Researcher: The target is a RelE/ParE family toxin from a Methanomicrobia type II toxin-antitoxin system: MTYNVIAHPRVQKDFKKLYRKDKVRYAHLKKRLKILAENPEVGKPLRNVLKGKWRVHIGSSVLIYEIDKKNNRIVLLDFEHHDKVYK

The starting binder is an antibody Fv: VH: QVQLVQSGAEVKKPGSSVKVSCKASGYTFTDHDMNWVRQAPGQGLEYLGIISPEDGLTNYNEKFKGRVTITADKSTSTAYMELSSLRSEDTAVYYCARDGQTDSYGFNGMDVWGQGTMVTVSS VL: DVVMTQSPLSLPVTLGQPASISCRSSQSDDDSVFAVGLYWFQQRPGQSPRRLIYQVSNRDSGVPDRFSGSGSGTDFTLKISRVEAEDVGVYYCMQQVEDLRTFGQGTKLEIK

The two are predicted to dock like this:
């Protein structure tokens, strides 16, 4: 069962920027998103203020997302390049 | 109310350059990528390239191999396309077209178009 | 290098009859996790192009429901259920793969 992947406009901008700057890292990102779409619970569920959200590492970056099972979709919320990790 | 208004028609000699402007209004210029497309007389549409006005990052159709330069001026909400080393086959109407913004999916291309700018290259 | 092939290139149609325009891509983007970047544009005589359909089948606001898009993989279709006089013009498909955008050759729709 494969989830549809959608992205917050801020994440869309980050992905476009990555594509234009580093096509190799972008290709890696696409492969990791395919895995996530097939099994979104490979990431780590977050707690406290971020309860209901998930994270996964993609290289040196962190992707924050929600799983919307009712609508069969994953909503990408944030894409951080450094150690700016929500806890 | 979203509008893209382009500069007027131009007549150029082979070997020269042309710079076409596209002034945006009715939306936040830096939130939307801008595309350039051309159409030779009686011919189809041909893609030239794209710019993100926020950071100035571009990507070009390989066919134009360093002849095309796309820029954006945030202070005037204006995108520019410059084509150098002009040839007669560059005679075309040149269009700007913005991408739409979506709350999902990322594929909302060319939802609003400019009126077009005729560029004629003749000896 | 993506090539988009439209068929037919010329489409004379009787008013009120259906019309169908085919678009075939030389490359499939089956690996995309996002929606398929496939568009249809209409260019009426003397006008700039107007987007009709994005993401294969999504009609833009103000586009009549007699226009529908479908397809997957490399094969896509624009259908007009009942052609009206205002539908005269040239129709272009376009495939988008990231920043790369490639138009088909166009299909000229005329009333016979």

Where does it sit?

Modeller: On a mostly helical, positively charged face. I label binder residues HC or LC for heavy or light chain, numbered sequentially along each. Acidic binder residues pair with target K13, K16, R20, K30 and K34, while LC V33 and F34 cover a hydrophobic patch around target V5, F15 and L33. All structures and binding changes here are computed, with no measurement to confirm them.

Researcher: I'm tempted to drop the first step, HC D31N and D55I with LC D31H. Would I miss a better binder?

Modeller: No, predicted binding falls sharply. In the parent, LC D31 forms a salt bridge with target K34, while neither HC aspartate makes much contact. The variant cannot be placed reliably. Removing three acids opposite a basic surface plausibly hurts, but their effects are inseparable.

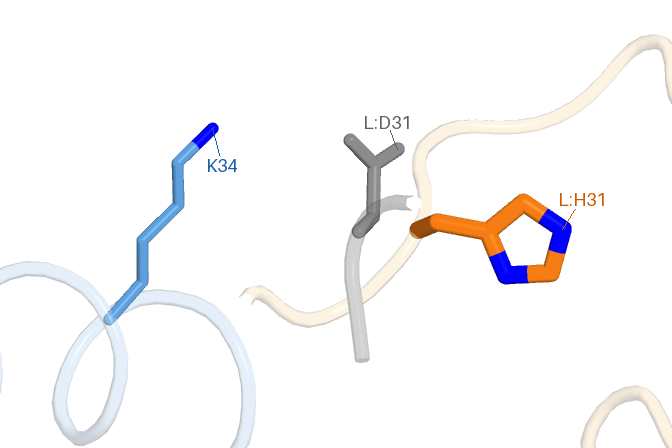
LC D31H near target K34, with the old side chain gray, the new one orange and target residues blue. These views use one predicted model apiece and draw its polar contacts as dashes; the text follows the consensus of the predictions, so the two can differ.

Researcher: I need a binder at least as good as the parent. Does HC D33P clear that bar?

Modeller: No, it is predicted to fall far short. HC D33 bridges target K16 and R20, and with proline no dependable pose emerges. Proline removes the charge and restricts the backbone; either could matter.

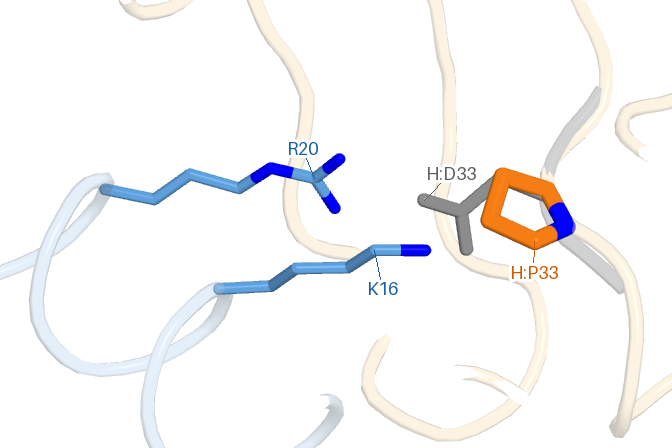
HC D33P laid onto the earlier pose, with target K16 and R20.

Researcher: What is the expected outcome of HC S52W with LC D99I?

Modeller: Probably much weaker binding. LC D99 lies against target Y19 and pairs with R20, which HC S52 only grazes. The new pose is uncertain, but I suspect lost charge and added bulk around that arginine.

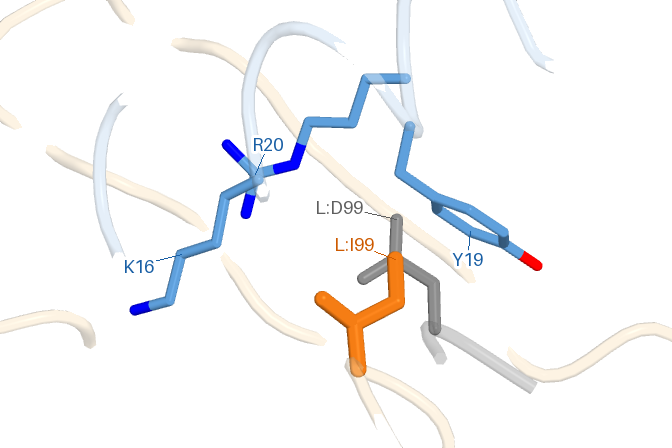
LC D99I with target K16, Y19 and R20.

Researcher: Would dropping HC D31W, D33W and S52Y cost me a better binder?

Modeller: No, modelled binding declines steeply. No clear pose results, and aromatic rings cannot replace the charge that HC D33 offers target K16 and R20. Crowding may contribute too.

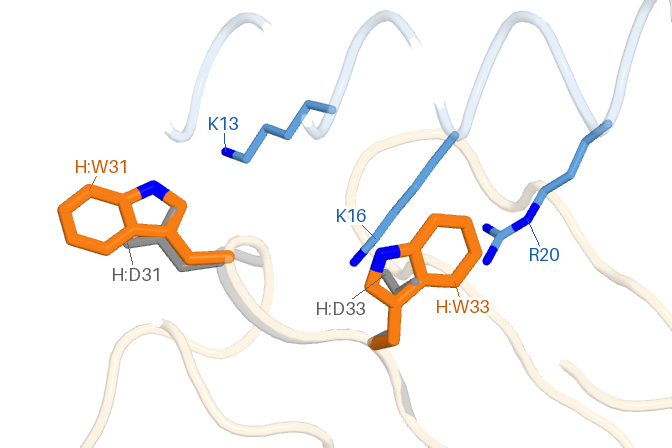
HC D33W and D31W laid onto the earlier pose, with target K13, K16 and R20.

Researcher: Do HC L57F and G106I with LC D29N at least match the parent?

Modeller: Yes, they roughly match it in prediction, and the parent stays. The pose shifts: HC I106 reaches target Q12 and F15, but HC F57 keeps only R20 from leucine's contacts with K17, R20 and K21. LC N29 makes no steady contact, and LC D99 loses its salt bridge. Gains and losses seem to cancel.

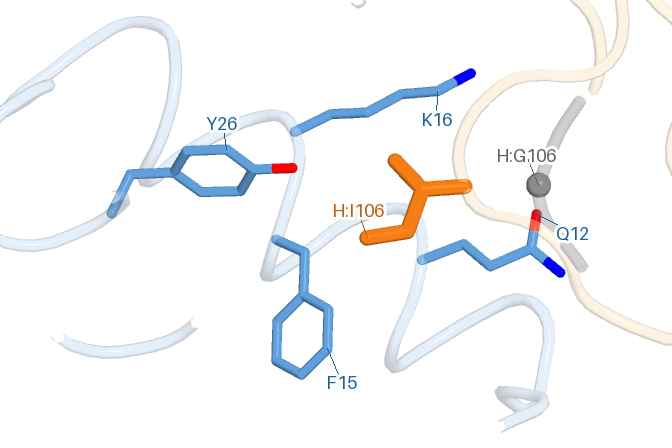
HC G106I with target Q12, F15, K16 and Y26.

Researcher: What should I expect from HC T102Y?

Modeller: Better predicted binding, making this the parent. Threonine in this third HC loop touches target Q12; tyrosine also covers P9, and aromatic rings pack well against proline. LC D30 additionally gains a backbone hydrogen bond to target K34.

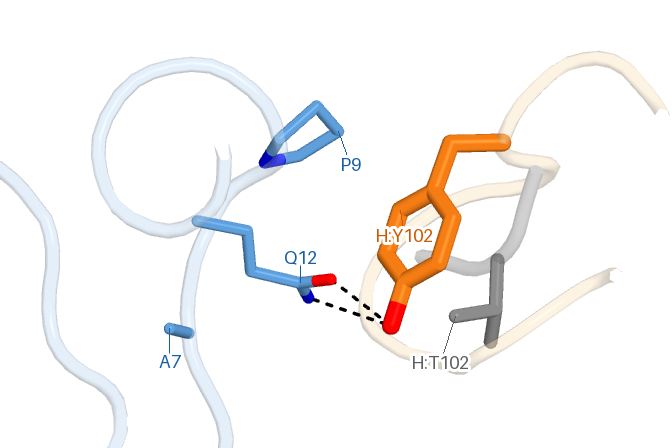
HC T102Y with target A7, P9 and Q12.

Researcher: If I drop HC D33N, I50W and Y102R, do I miss an improvement?

Modeller: No, computed binding is far worse, with no trustworthy pose. Asparagine neutralizes the partner of target K16 and R20, tryptophan adds bulk near R20, and arginine replaces the ring on P9 with positive charge. Any could be responsible.

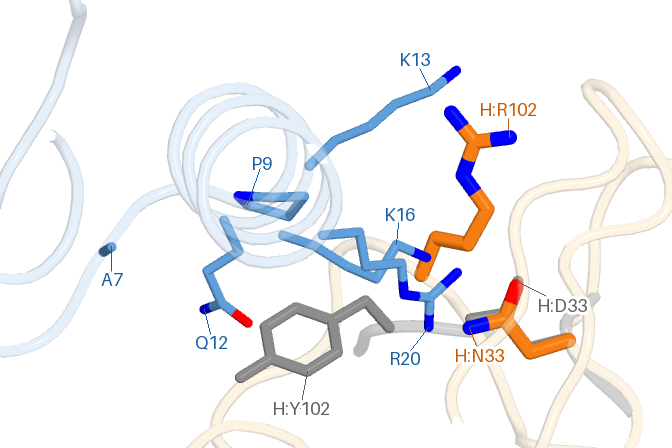
HC Y102R and D33N laid onto the earlier pose, with target A7, P9, Q12, K13, K16 and R20.

Researcher: Does HC S52D with LC L100D meet the parent's standard?

Modeller: Yes, it is predicted to surpass it, and both substitutions carry forward. HC D52 sits loosely near target K13, K16 and R20, where negative charge should be welcome. LC D100 hydrogen-bonds to target Y19, whereas leucine had no stable contact. Neither earns sole credit.

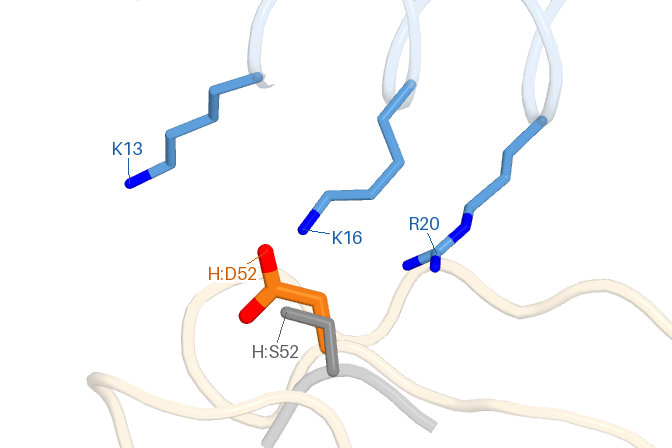
HC S52D with target K13, K16 and R20.

Researcher: What is expected of HC L57E and Y105F with LC V33I?

Modeller: Probably diminished binding. LC I33 adds contact with target A37 and a backbone bond to V5. However, HC E57 gives up target K17 and the backbone bond to R20. HC Y105, which in this parent spans target I6 through P9, V75 and Q12, keeps only I6 as phenylalanine. The losses apparently dominate.

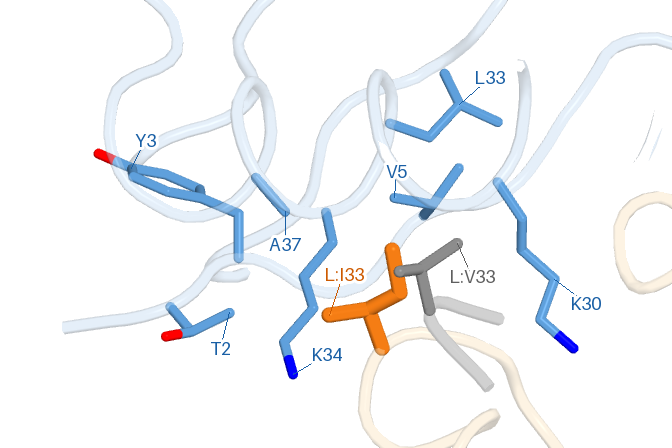
LC V33I with target residues including V5, L33, K34 and A37.

Researcher: Suppose I drop HC S104N and G106P with LC A35P. Would I miss a better binder?

Modeller: Yes, predicted binding improves, and this becomes the parent. Where serine and glycine made only glancing contact, HC N104 rests on target I6 and bonds backbone to backbone with A7, while HC P106 fits against Q12 and F15. Proline may also steady the loop. LC P35 has no lasting contact. Elsewhere, HC T30 and D52 engage target K13, though HC Y105 loses some reach. No substitution is isolated here.

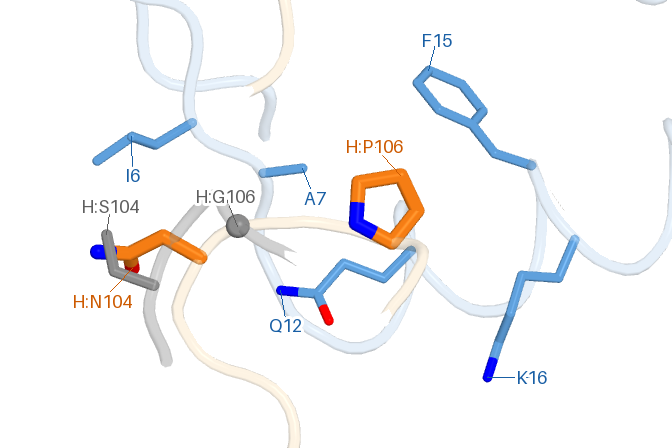
HC S104N and G106P, with the old binder laid onto the new pose, beside target I6, A7, Q12, F15 and K16.

Researcher: Does HC Y105I with P106V hold the parent's level?

Modeller: No, it falls short in the prediction. HC I105 still touches target I6, but HC V106 loses proline's contacts with Q12 and F15. Isoleucine reached both in an earlier step, so loop shape may matter alongside hydrophobicity.

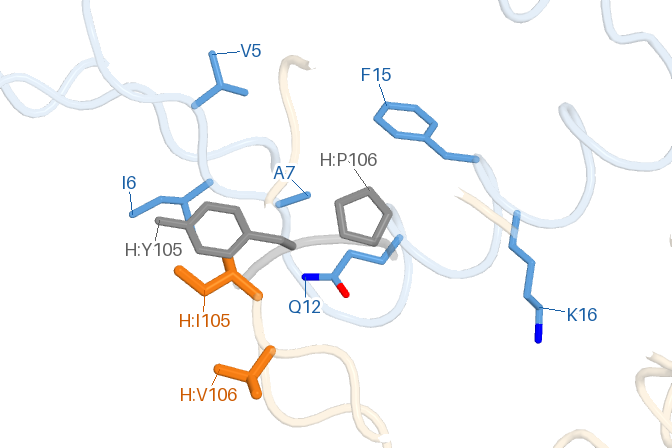
HC Y105I and P106V with target residues including I6, Q12 and F15.

Researcher: What is the likely result of HC Y105L with LC D31N and E98D?

Modeller: Weaker predicted binding. HC L105 leaves target I6, and neutral LC N31 loses the salt bridge to K34. The shorter LC D98 retains its contacts with target Y19, Y26 and K30, so the other substitutions look likelier causes.

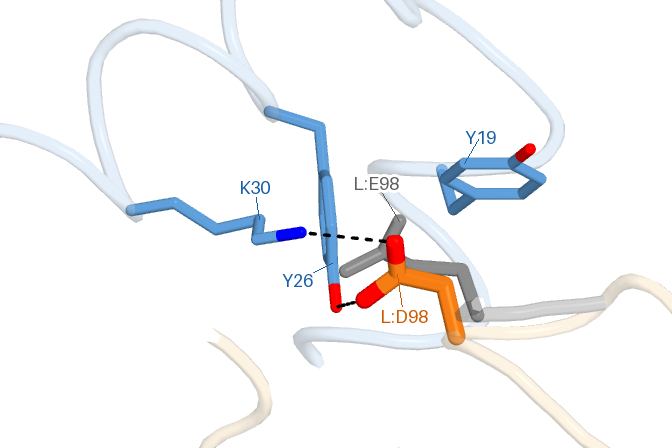
LC E98D with target Y19, Y26 and K30.

Researcher: Would leaving out LC F34N and E98Y mean missing a better binder?

Modeller: No, expected binding drops heavily. The pose is unresolved, so I can only infer why: asparagine poorly suits the greasy target V5, F15 and L33 patch, and tyrosine cannot supply glutamate's charge to K30.

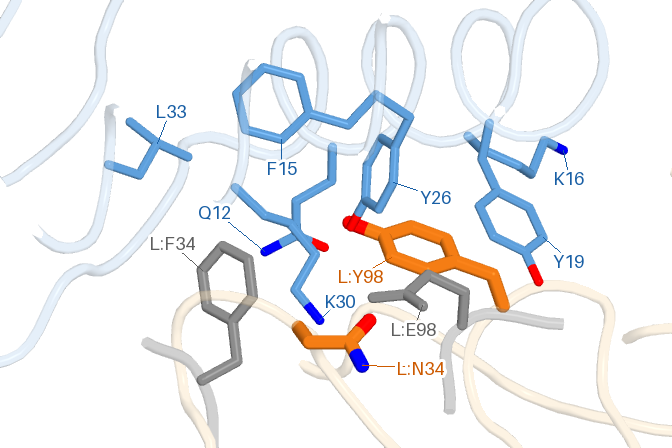
LC E98Y and F34N with target residues including F15, Y19, Y26, K30 and L33.

Researcher: Is LC D99N at least as good as the parent?

Modeller: No, it is predicted to be far worse. Asparagine still lies against target Y19, but the salt bridge to R20 becomes a hydrogen bond, and HC T30 and F107 lose contacts elsewhere. With size nearly unchanged, charge looks important in this pose, although the shifted HC L57F-containing variant lost that bridge without an overall penalty.

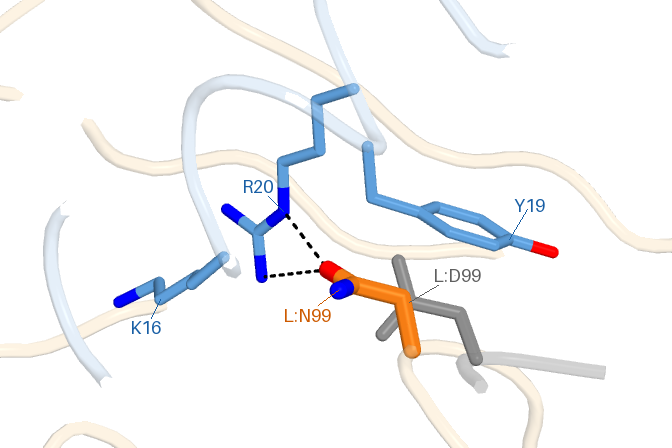
LC D99N with target K16, Y19 and R20.

Researcher: What is the expected outcome of HC I50L and N59F?

Modeller: Probably reduced binding. HC position 50 only brushes target R20 either way, while HC F59 cannot keep asparagine's hydrogen bond to K23. Contacts of HC L57, N104 and Y105 also slip, which the local changes don't readily explain.

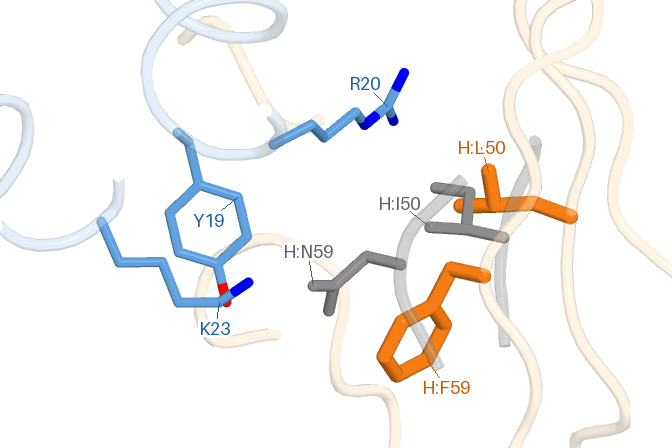
HC N59F and I50L with target Y19, R20 and K23.

Researcher: Which design is best overall?

Modeller: The one carrying HC S52D, T102Y, S104N and G106P with LC A35P and L100D. It has a confidently modelled interface and is predicted to bind far better than the start: VH: QVQLVQSGAEVKKPGSSVKVSCKASGYTFTDHDMNWVRQAPGQGLEYLGIIDPEDGLTNYNEKFKGRVTITADKSTSTAYMELSSLRSEDTAVYYCARDGQYDNYPFNGMDVWGQGTMVTVSS VL: DVVMTQSPLSLPVTLGQPASISCRSSQSDDDSVFPVGLYWFQQRPGQSPRRLIYQVSNRDSGVPDRFSGSGSGTDFTLKISRVEAEDVGVYYCMQQVEDDRTFGQGTKLEIK

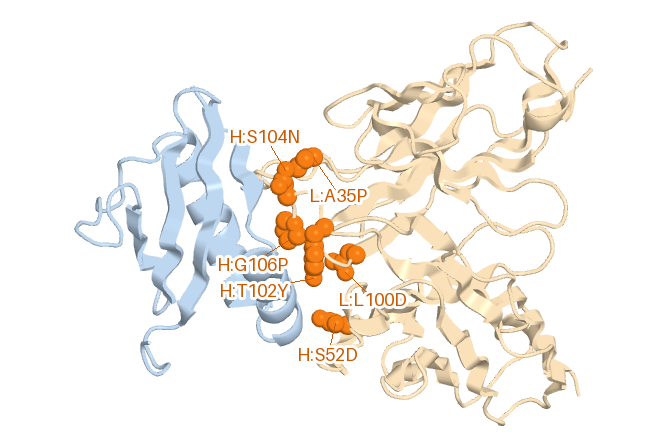
The final complex, with the target pale blue, the binder pale orange and side chains differing from the start as orange spheres.

Researcher: What does this target want from a binder?

Modeller: The predictions favor acids facing its basic residues: HC D33 at target K16 and R20, HC D52 and E54 at K13, LC D99 at R20, LC E98 at K30 and LC D31 at K34. Hydrogen bonds from HC N59 to target K23 and LC D100 to Y19 supplement them.

They also favor hydrophobic LC V33 and F34 over the target V5 patch, tyrosines at HC 102 and 105 beside target Q12 and I6, and HC P106 against Q12 and F15, with the HC N104 backbone paired to A7.

They disfavor neutralizing the paired acids, crowding target R20 with large aromatics, or trimming the packing rings. Single substitutions support HC D33, HC Y102 and LC D99 most directly; the rest is inferred from contacts and combined changes.